The target is the flavodoxin-like protein NrdI: MVQIIFDSKTGNVQRFVNKTGFQQIRKVDEMDHVDTPFVLVTYTTNFGQVPASTQSFLEKYAHLLLGVAASGNKVWGDNFAKSADTISRQYQVPILHKFELSGTSKDVELFTQEVERVVTKSSAKMDPVK

The starting binder is a nanobody: EVQLVESGGGLVQTGGSLRLSCTASGSISNFGGMGWYRQVPGTQYELVAGIISDGSTNYEDSVKGRFTISRDNAKNTLYLQMNSLKPEDTGMYYCAGALSQEGDYSWGQGTQVTVSS

Structure prediction before any mutation:
Amino acid sequence: MVQIIFDSKTGNVQRFVNKTGFQQIRKVDEMDHVDTPFVLVTYTTNFGQVPASTQSFLEKYAHLLLGVAASGNKVWGDNFAKSADTISRQYQVPILHKFELSGTSKDVELFTQEVERVVTKSSAKMDPVK
Amino acid sequence: EVQLVESGGGLVQTGGSLRLSCTASGSISNFGGMGWYRQVPGTQYELVAGIISDGSTNYEDSVKGRFTISRDNAKNTLYLQMNSLKPEDTGMYYCAGALSQEGDYSWGQGTQVTVSS
């Protein structure tokens, strides 16, 4: 079972994750403790930065991170959703999806497929040999 | 809430030019980014051109070298100069602005551009 943990400042990421249908969706600032694997969905600040709240959360829990998705705005060009690139590089996890603002139904579909792929791969990797 | 109103659309022949304007009801200087989107009937909106507060611009590949985005903060206006127009450029053009990359857009109502053969 995978949980979706998200960070949202203006509600865009909140609206996106609520459309996914995953049963376990939690906000970064509402977590006391994390002890199960998760996927992170975050947003991107003006010049591509990772939000401070997201960074603080990952400093504690990145060992459980399976993958990252990020919201951005294509008007920002090369900085579009670049927080995903930064997190992926720093913690060596796949980028699952980048989307504009709160995302489209196609974004939800593609994100969900990538989450399922990374969960299946993670489960196989962590299985005992027996 | 800042309102955006587009103008300057119309009918033009292939190879012609149009200049779109997007006038704001208030100051645009606080917008971290502004852009022009277009929608061809039956398709999703696509970014045509964007400009951010440091002056950086970006363009869809199909319009590079033909279109120029600019903003005039003193006039609270965003522009799109459209040269060497093609029938494929036909669509509804929307102006949009956001305070920050994570912020919601303010959108205009759109202006129609029709390029005839």

The site on NrdI includes loop residues K9 and T10, nearby helix residues N12 and R15, the stretches from Y43 to G48 and N73 to G77, and E100 and L101 at the end of a strand. Numbering is sequential along each chain, not by an antibody scheme. All structures and binding effects here are computed, not measured, and may be mistaken. Each step changes the parent sequence, meaning the best design so far.

What does N to S at framework position 58 do? Predicted affinity is about the same, so N stays. N58 hydrogen-bonds to the backbone of target V75 and rests against G77, whereas serine only grazes them. Those contacts appear to be dispensable.

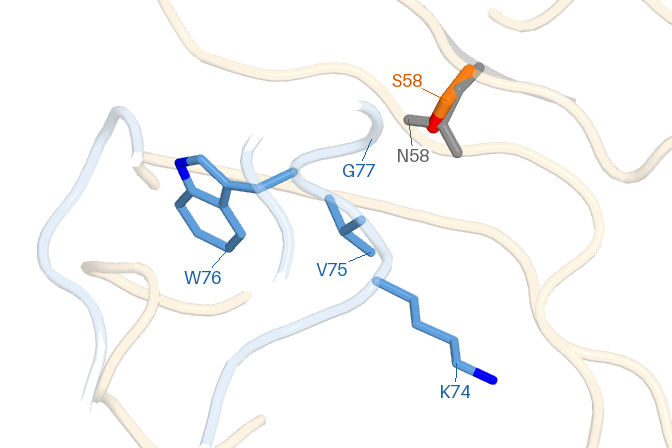
N to S at position 58 near target V75 and G77, with the old side chain gray, the new one orange and target residues blue. Here and below, any dashes link polar atoms that lie close in one sampled model; some don't hold up in repeat predictions, and the text doesn't count them.

Does D to E at position 104, in CDR3, matter? The prediction is essentially level, and D is retained. Either acid forms a salt bridge with target R15, so the extra length seems to add nothing.

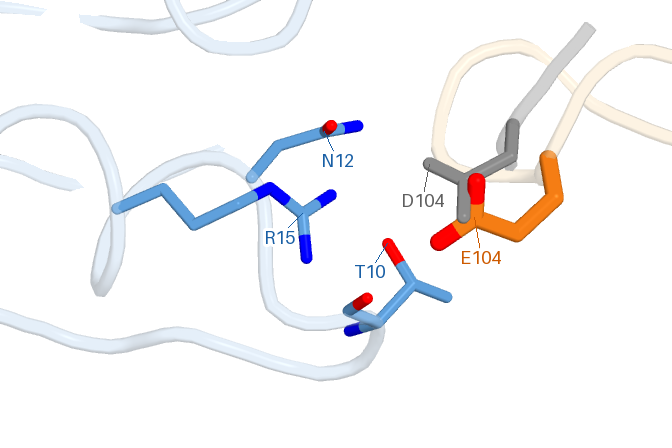
D to E at position 104, with target T10, N12 and R15.

How does Q to E at position 101, in CDR3, fare? It is predicted to bind more tightly and becomes the parent sequence. Glutamine hydrogen-bonds to the target backbone at T45, N46, N73, N79 and A81. Glutamate bonds to the backbone of N46, F47 and G48, where NH groups plausibly suit its carboxylate. Binder E102 also gains a hydrogen bond to target T45, and binder Y37 settles against target E100.

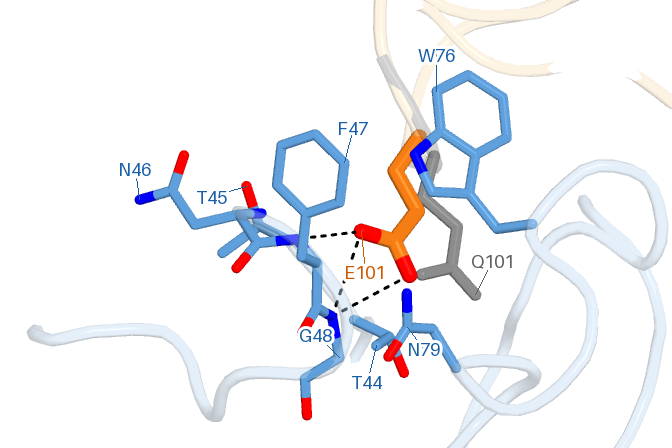
Q to E at position 101, with target T44 to G48 and W76.

What about its neighbor, with E to H at position 102? Predicted affinity is lower, so E remains. Histidine still lies against target K9 and Y43 and keeps the backbone hydrogen bonds to T10 and N12. It gives up the K9 salt bridge and T45 hydrogen bond, the likely source of the loss.

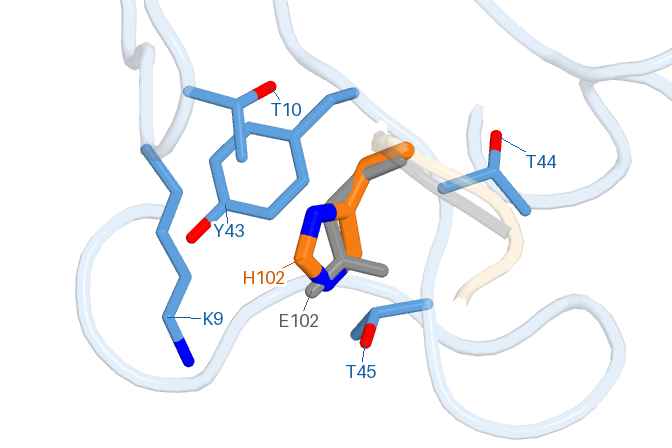
E to H at position 102, with target K9, Y43 and T45.

What follows from G to D at position 33, in CDR1? The change is computed to be strongly unfavorable and is dropped. Glycine lightly touches target V75 and W76, and the variant cannot be placed reliably. A charged side chain may crowd that nonpolar patch.

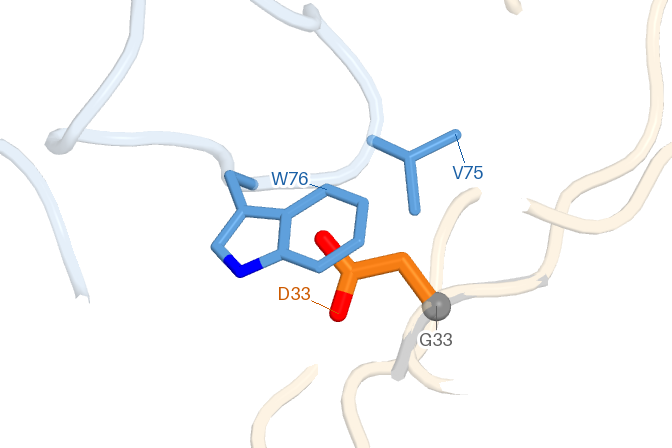
G to D at position 33, laid onto the parent's pose beside target V75 and W76.

How does N to Y at framework position 58 compare? It comes out far behind in the prediction, and N stays. The hydrogen bond to target V75 goes, as does packing of binder Y37 against target E100 and binder E101 against target F47. Serine lost that bond harmlessly, so the ring's bulk is the likelier problem.

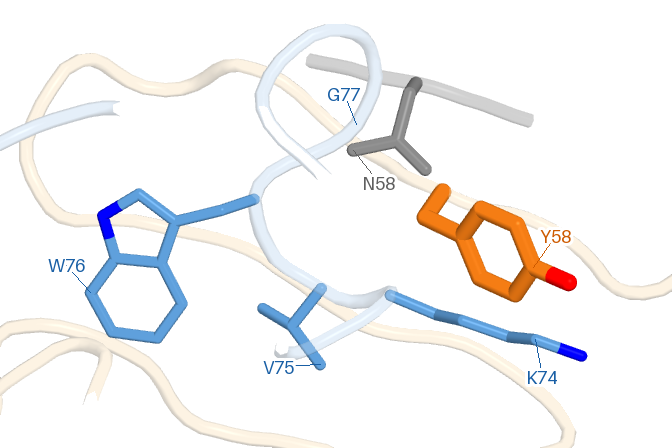
N to Y at position 58, with target K74 to G77.

What does G to K at position 35, in CDR1, bring? This variant is predicted to bind much more weakly and is discarded. Glycine just reaches target V75. Lysine may lack room there, although its complex is too uncertain to show a cause.

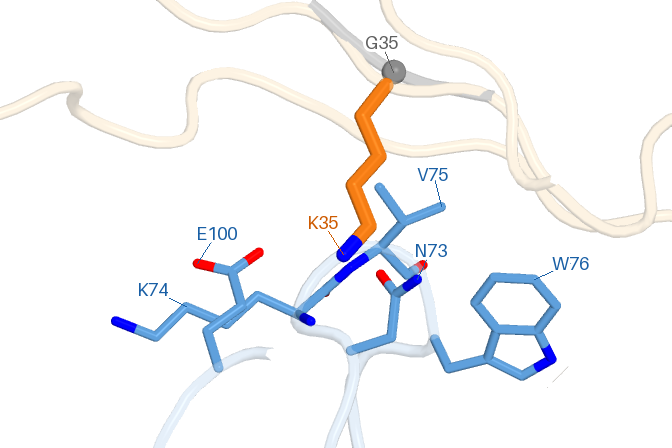
G to K at position 35, overlaid on the parent's pose near target K74, V75 and E100.

What happens with E to H at position 101? The predicted effect is negative, so E is kept. Histidine packs broadly, reaching target G72, N73, N79 and F80, but lacks the backbone bonds to F47 and G48. Binder E102 also loses its bonds to target N12 and T45. Wider packing apparently cannot replace these polar contacts.

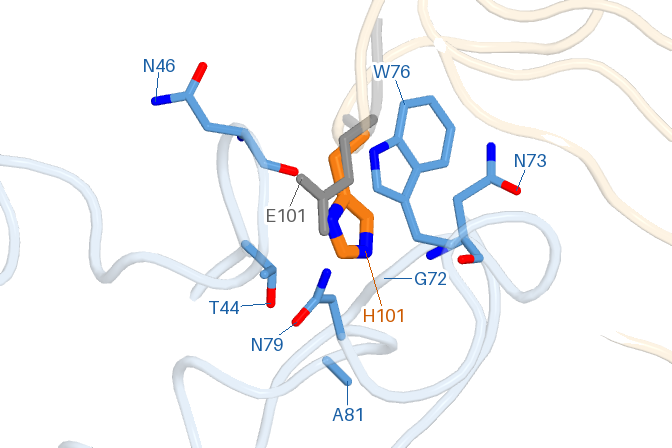
E to H at position 101, with target N46, N73, W76 and N79.

How does S to R at position 100, in CDR3, turn out? It is computed to be unfavorable, and S remains. Serine skims target N73 and W76, while arginine puts its positive charge near target K9, probably causing repulsion.

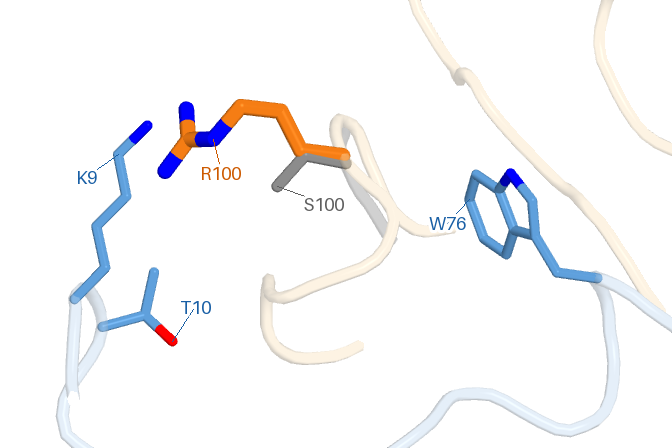
S to R at position 100, with target K9, T10 and W76.

And Y to R at position 105, in the same loop? This step comes out ahead in the prediction and is carried forward. Tyrosine hydrogen-bonds to target N73 and E100 and lies against V75 and L101. Arginine keeps the L101 contact and forms a salt bridge with E100, suggesting that a complementary charge helps here. Binder Y37 also gains contact with target V75.

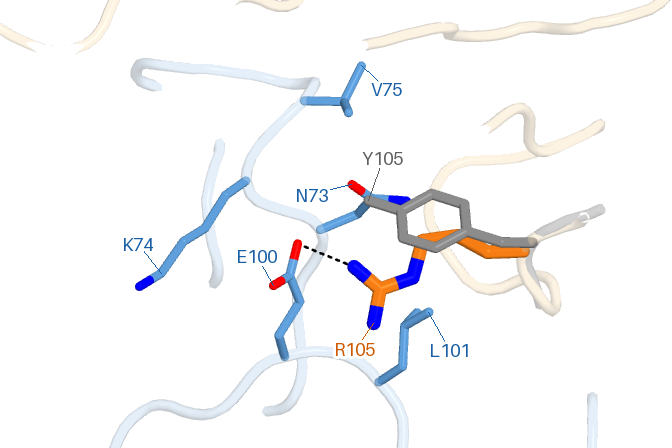
Y to R at position 105, with target N73, E100 and L101.

With R105 in the binder, what does E to Q at position 101 do? Predicted affinity hardly moves, and the parent sequence keeps E. Glutamine recovers its earlier backbone bonds, while binder E102 loses its bond to target T45. Both networks seem workable, so glutamate's earlier advantage may depend on context.

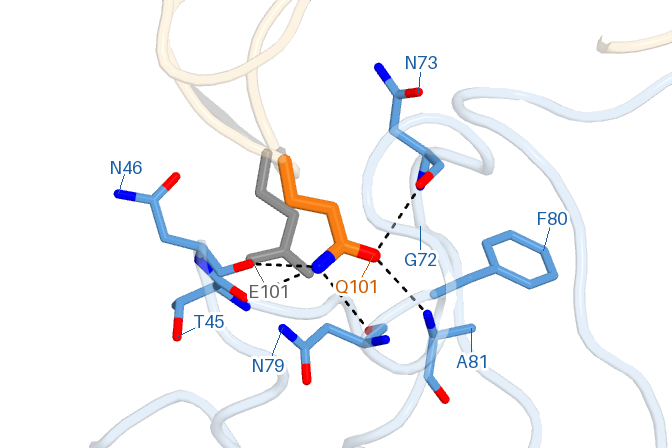
E to Q at position 101, with target T45, N46, N73, N79 and A81.

Does R to K at position 105 make a difference? The computed effect is roughly neutral, and R stays. Lysine preserves the salt bridge to target E100 and the contact with L101, which seems sufficient in this parent sequence.

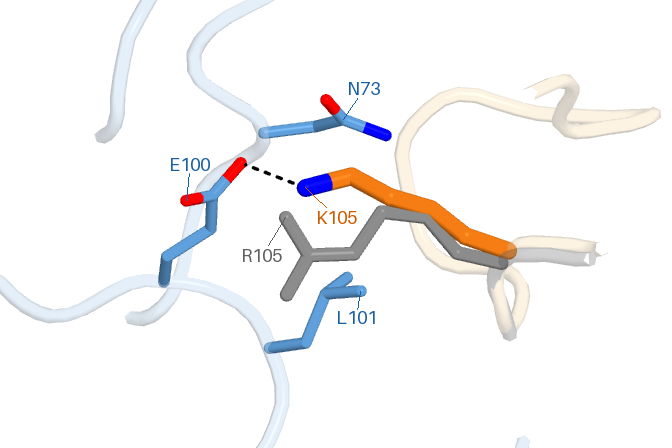
R to K at position 105, with target N73, E100 and L101.

What comes of E to A at position 101? The variant is predicted to bind more weakly and is set aside. Alanine touches target N46 and W76 and bonds to N46 through its own backbone, but a methyl group cannot make glutamate's side-chain hydrogen bonds. Binder I52 also loses target F47, and binder E102 its bond to target T45, probably adding to the cost.

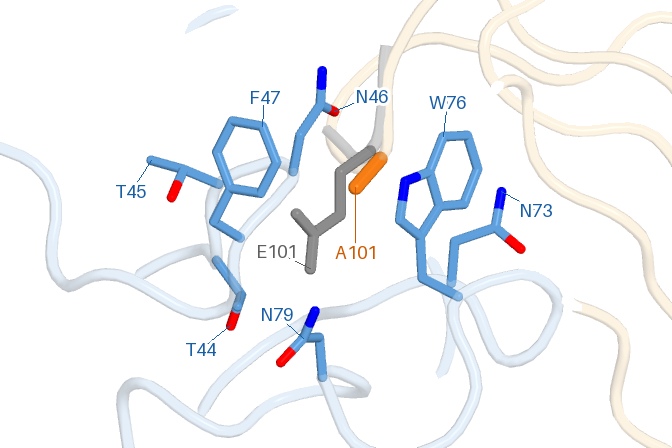
E to A at position 101, with target T44 to F47 and W76.

What is the result of G to L at position 32, in CDR1? Predicted affinity is higher, and leucine joins the parent sequence. Glycine scarcely reaches target W76, whereas leucine packs against it, presumably burying more of the nonpolar ring.

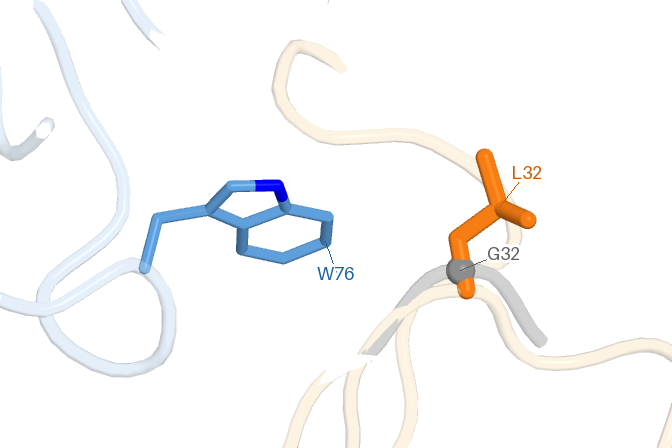
G to L at position 32, beside target W76.

How about G to N at position 103, in CDR3? It falls behind in the prediction, so G stays. Both residues only brush target T10 and L101, which explains little. However, binder E101 shifts toward target G72 and N73 and loses its N46 bond, and binder Y37 loses packing against target E100. Glycine may permit the loop shape that positions E101.

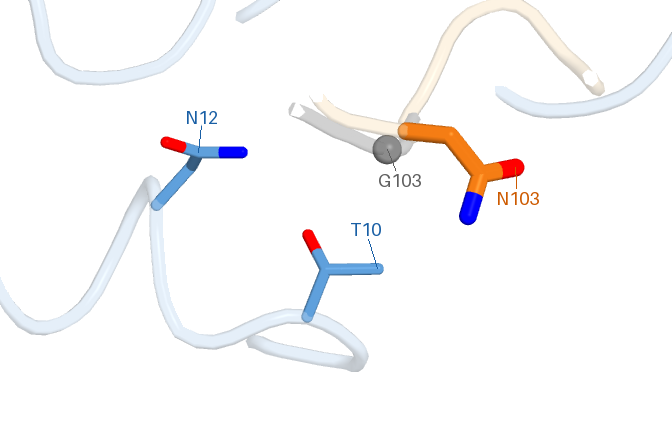
G to N at position 103, with target T10 and N12.

With L32 in the binder, how does E to A at position 101 fare? The predicted effect is strongly negative, and E is retained. Glutamate's bonds to the target N46 to G48 backbone disappear again, along with the same contacts of binder I52 and E102. The contacts do not explain why the penalty is larger now.

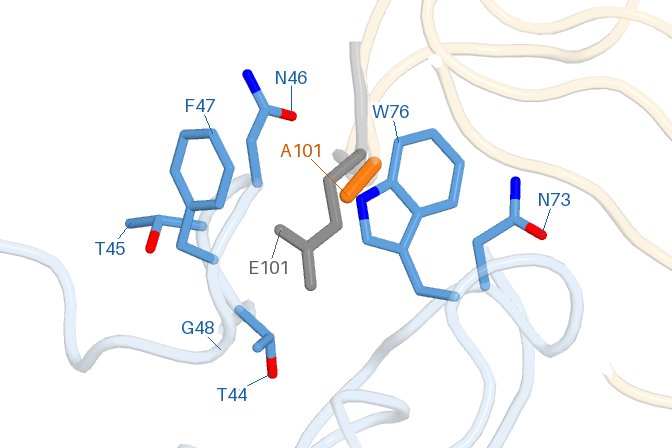
E to A at position 101, with target T44 to G48, N73 and W76.

What does R to K at position 105 do in this parent sequence? Predicted affinity is far lower, so R stays. Lysine still pairs with target E100, but binder I52 loses its packing against target F47 and V75, and binder A98 against target W76. These indirect losses may explain why a previously neutral change is now costly.

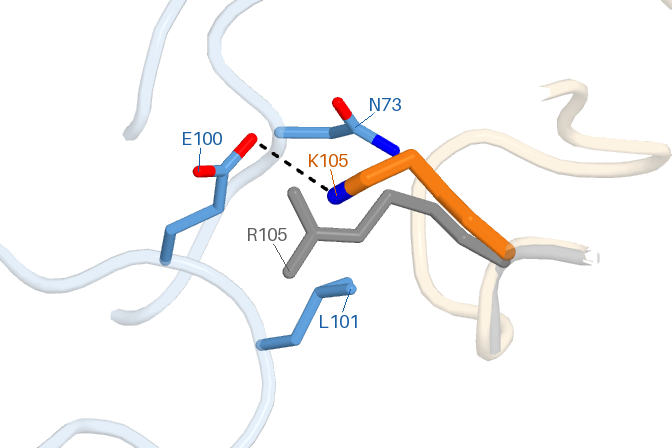
R to K at position 105, beside target N73, E100 and L101.

The best design combines G to L at position 32, Q to E at position 101 and Y to R at position 105, and is predicted to bind far more tightly than the start, with a confidently modelled interface: EVQLVESGGGLVQTGGSLRLSCTASGSISNFLGMGWYRQVPGTQYELVAGIISDGSTNYEDSVKGRFTISRDNAKNTLYLQMNSLKPEDTGMYYCAGALSEEGDRSWGQGTQVTVSS

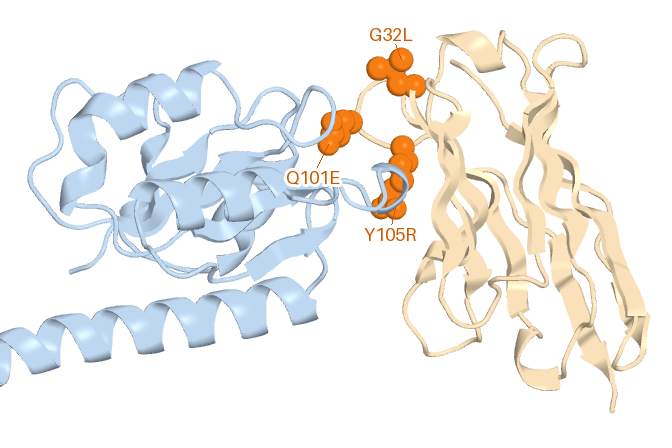
The final complex, with the target pale blue, the binder pale orange and the changed side chains as orange spheres.

Against NrdI, the predictions favor a CDR3 that matches the target's charges: E102 for target K9, D or E at 104 for target R15, and R105 for target E100, with lysine a less dependable substitute. Position 101 does best with a side chain that hydrogen-bonds to the target backbone around N46, namely glutamate or, in some contexts, glutamine. Nonpolar binder residues L32, I52 and A98 cover target W76, while framework Y37 and L47 meet target V75, although of these only position 32 is varied.

The predictions also favor keeping glycine at binder positions 33, 35 and 103 over the replacements tried. They disfavor a bulky ring at 58, a positive charge at 100, alanine or histidine at 101, and trading the acid at 102 for histidine.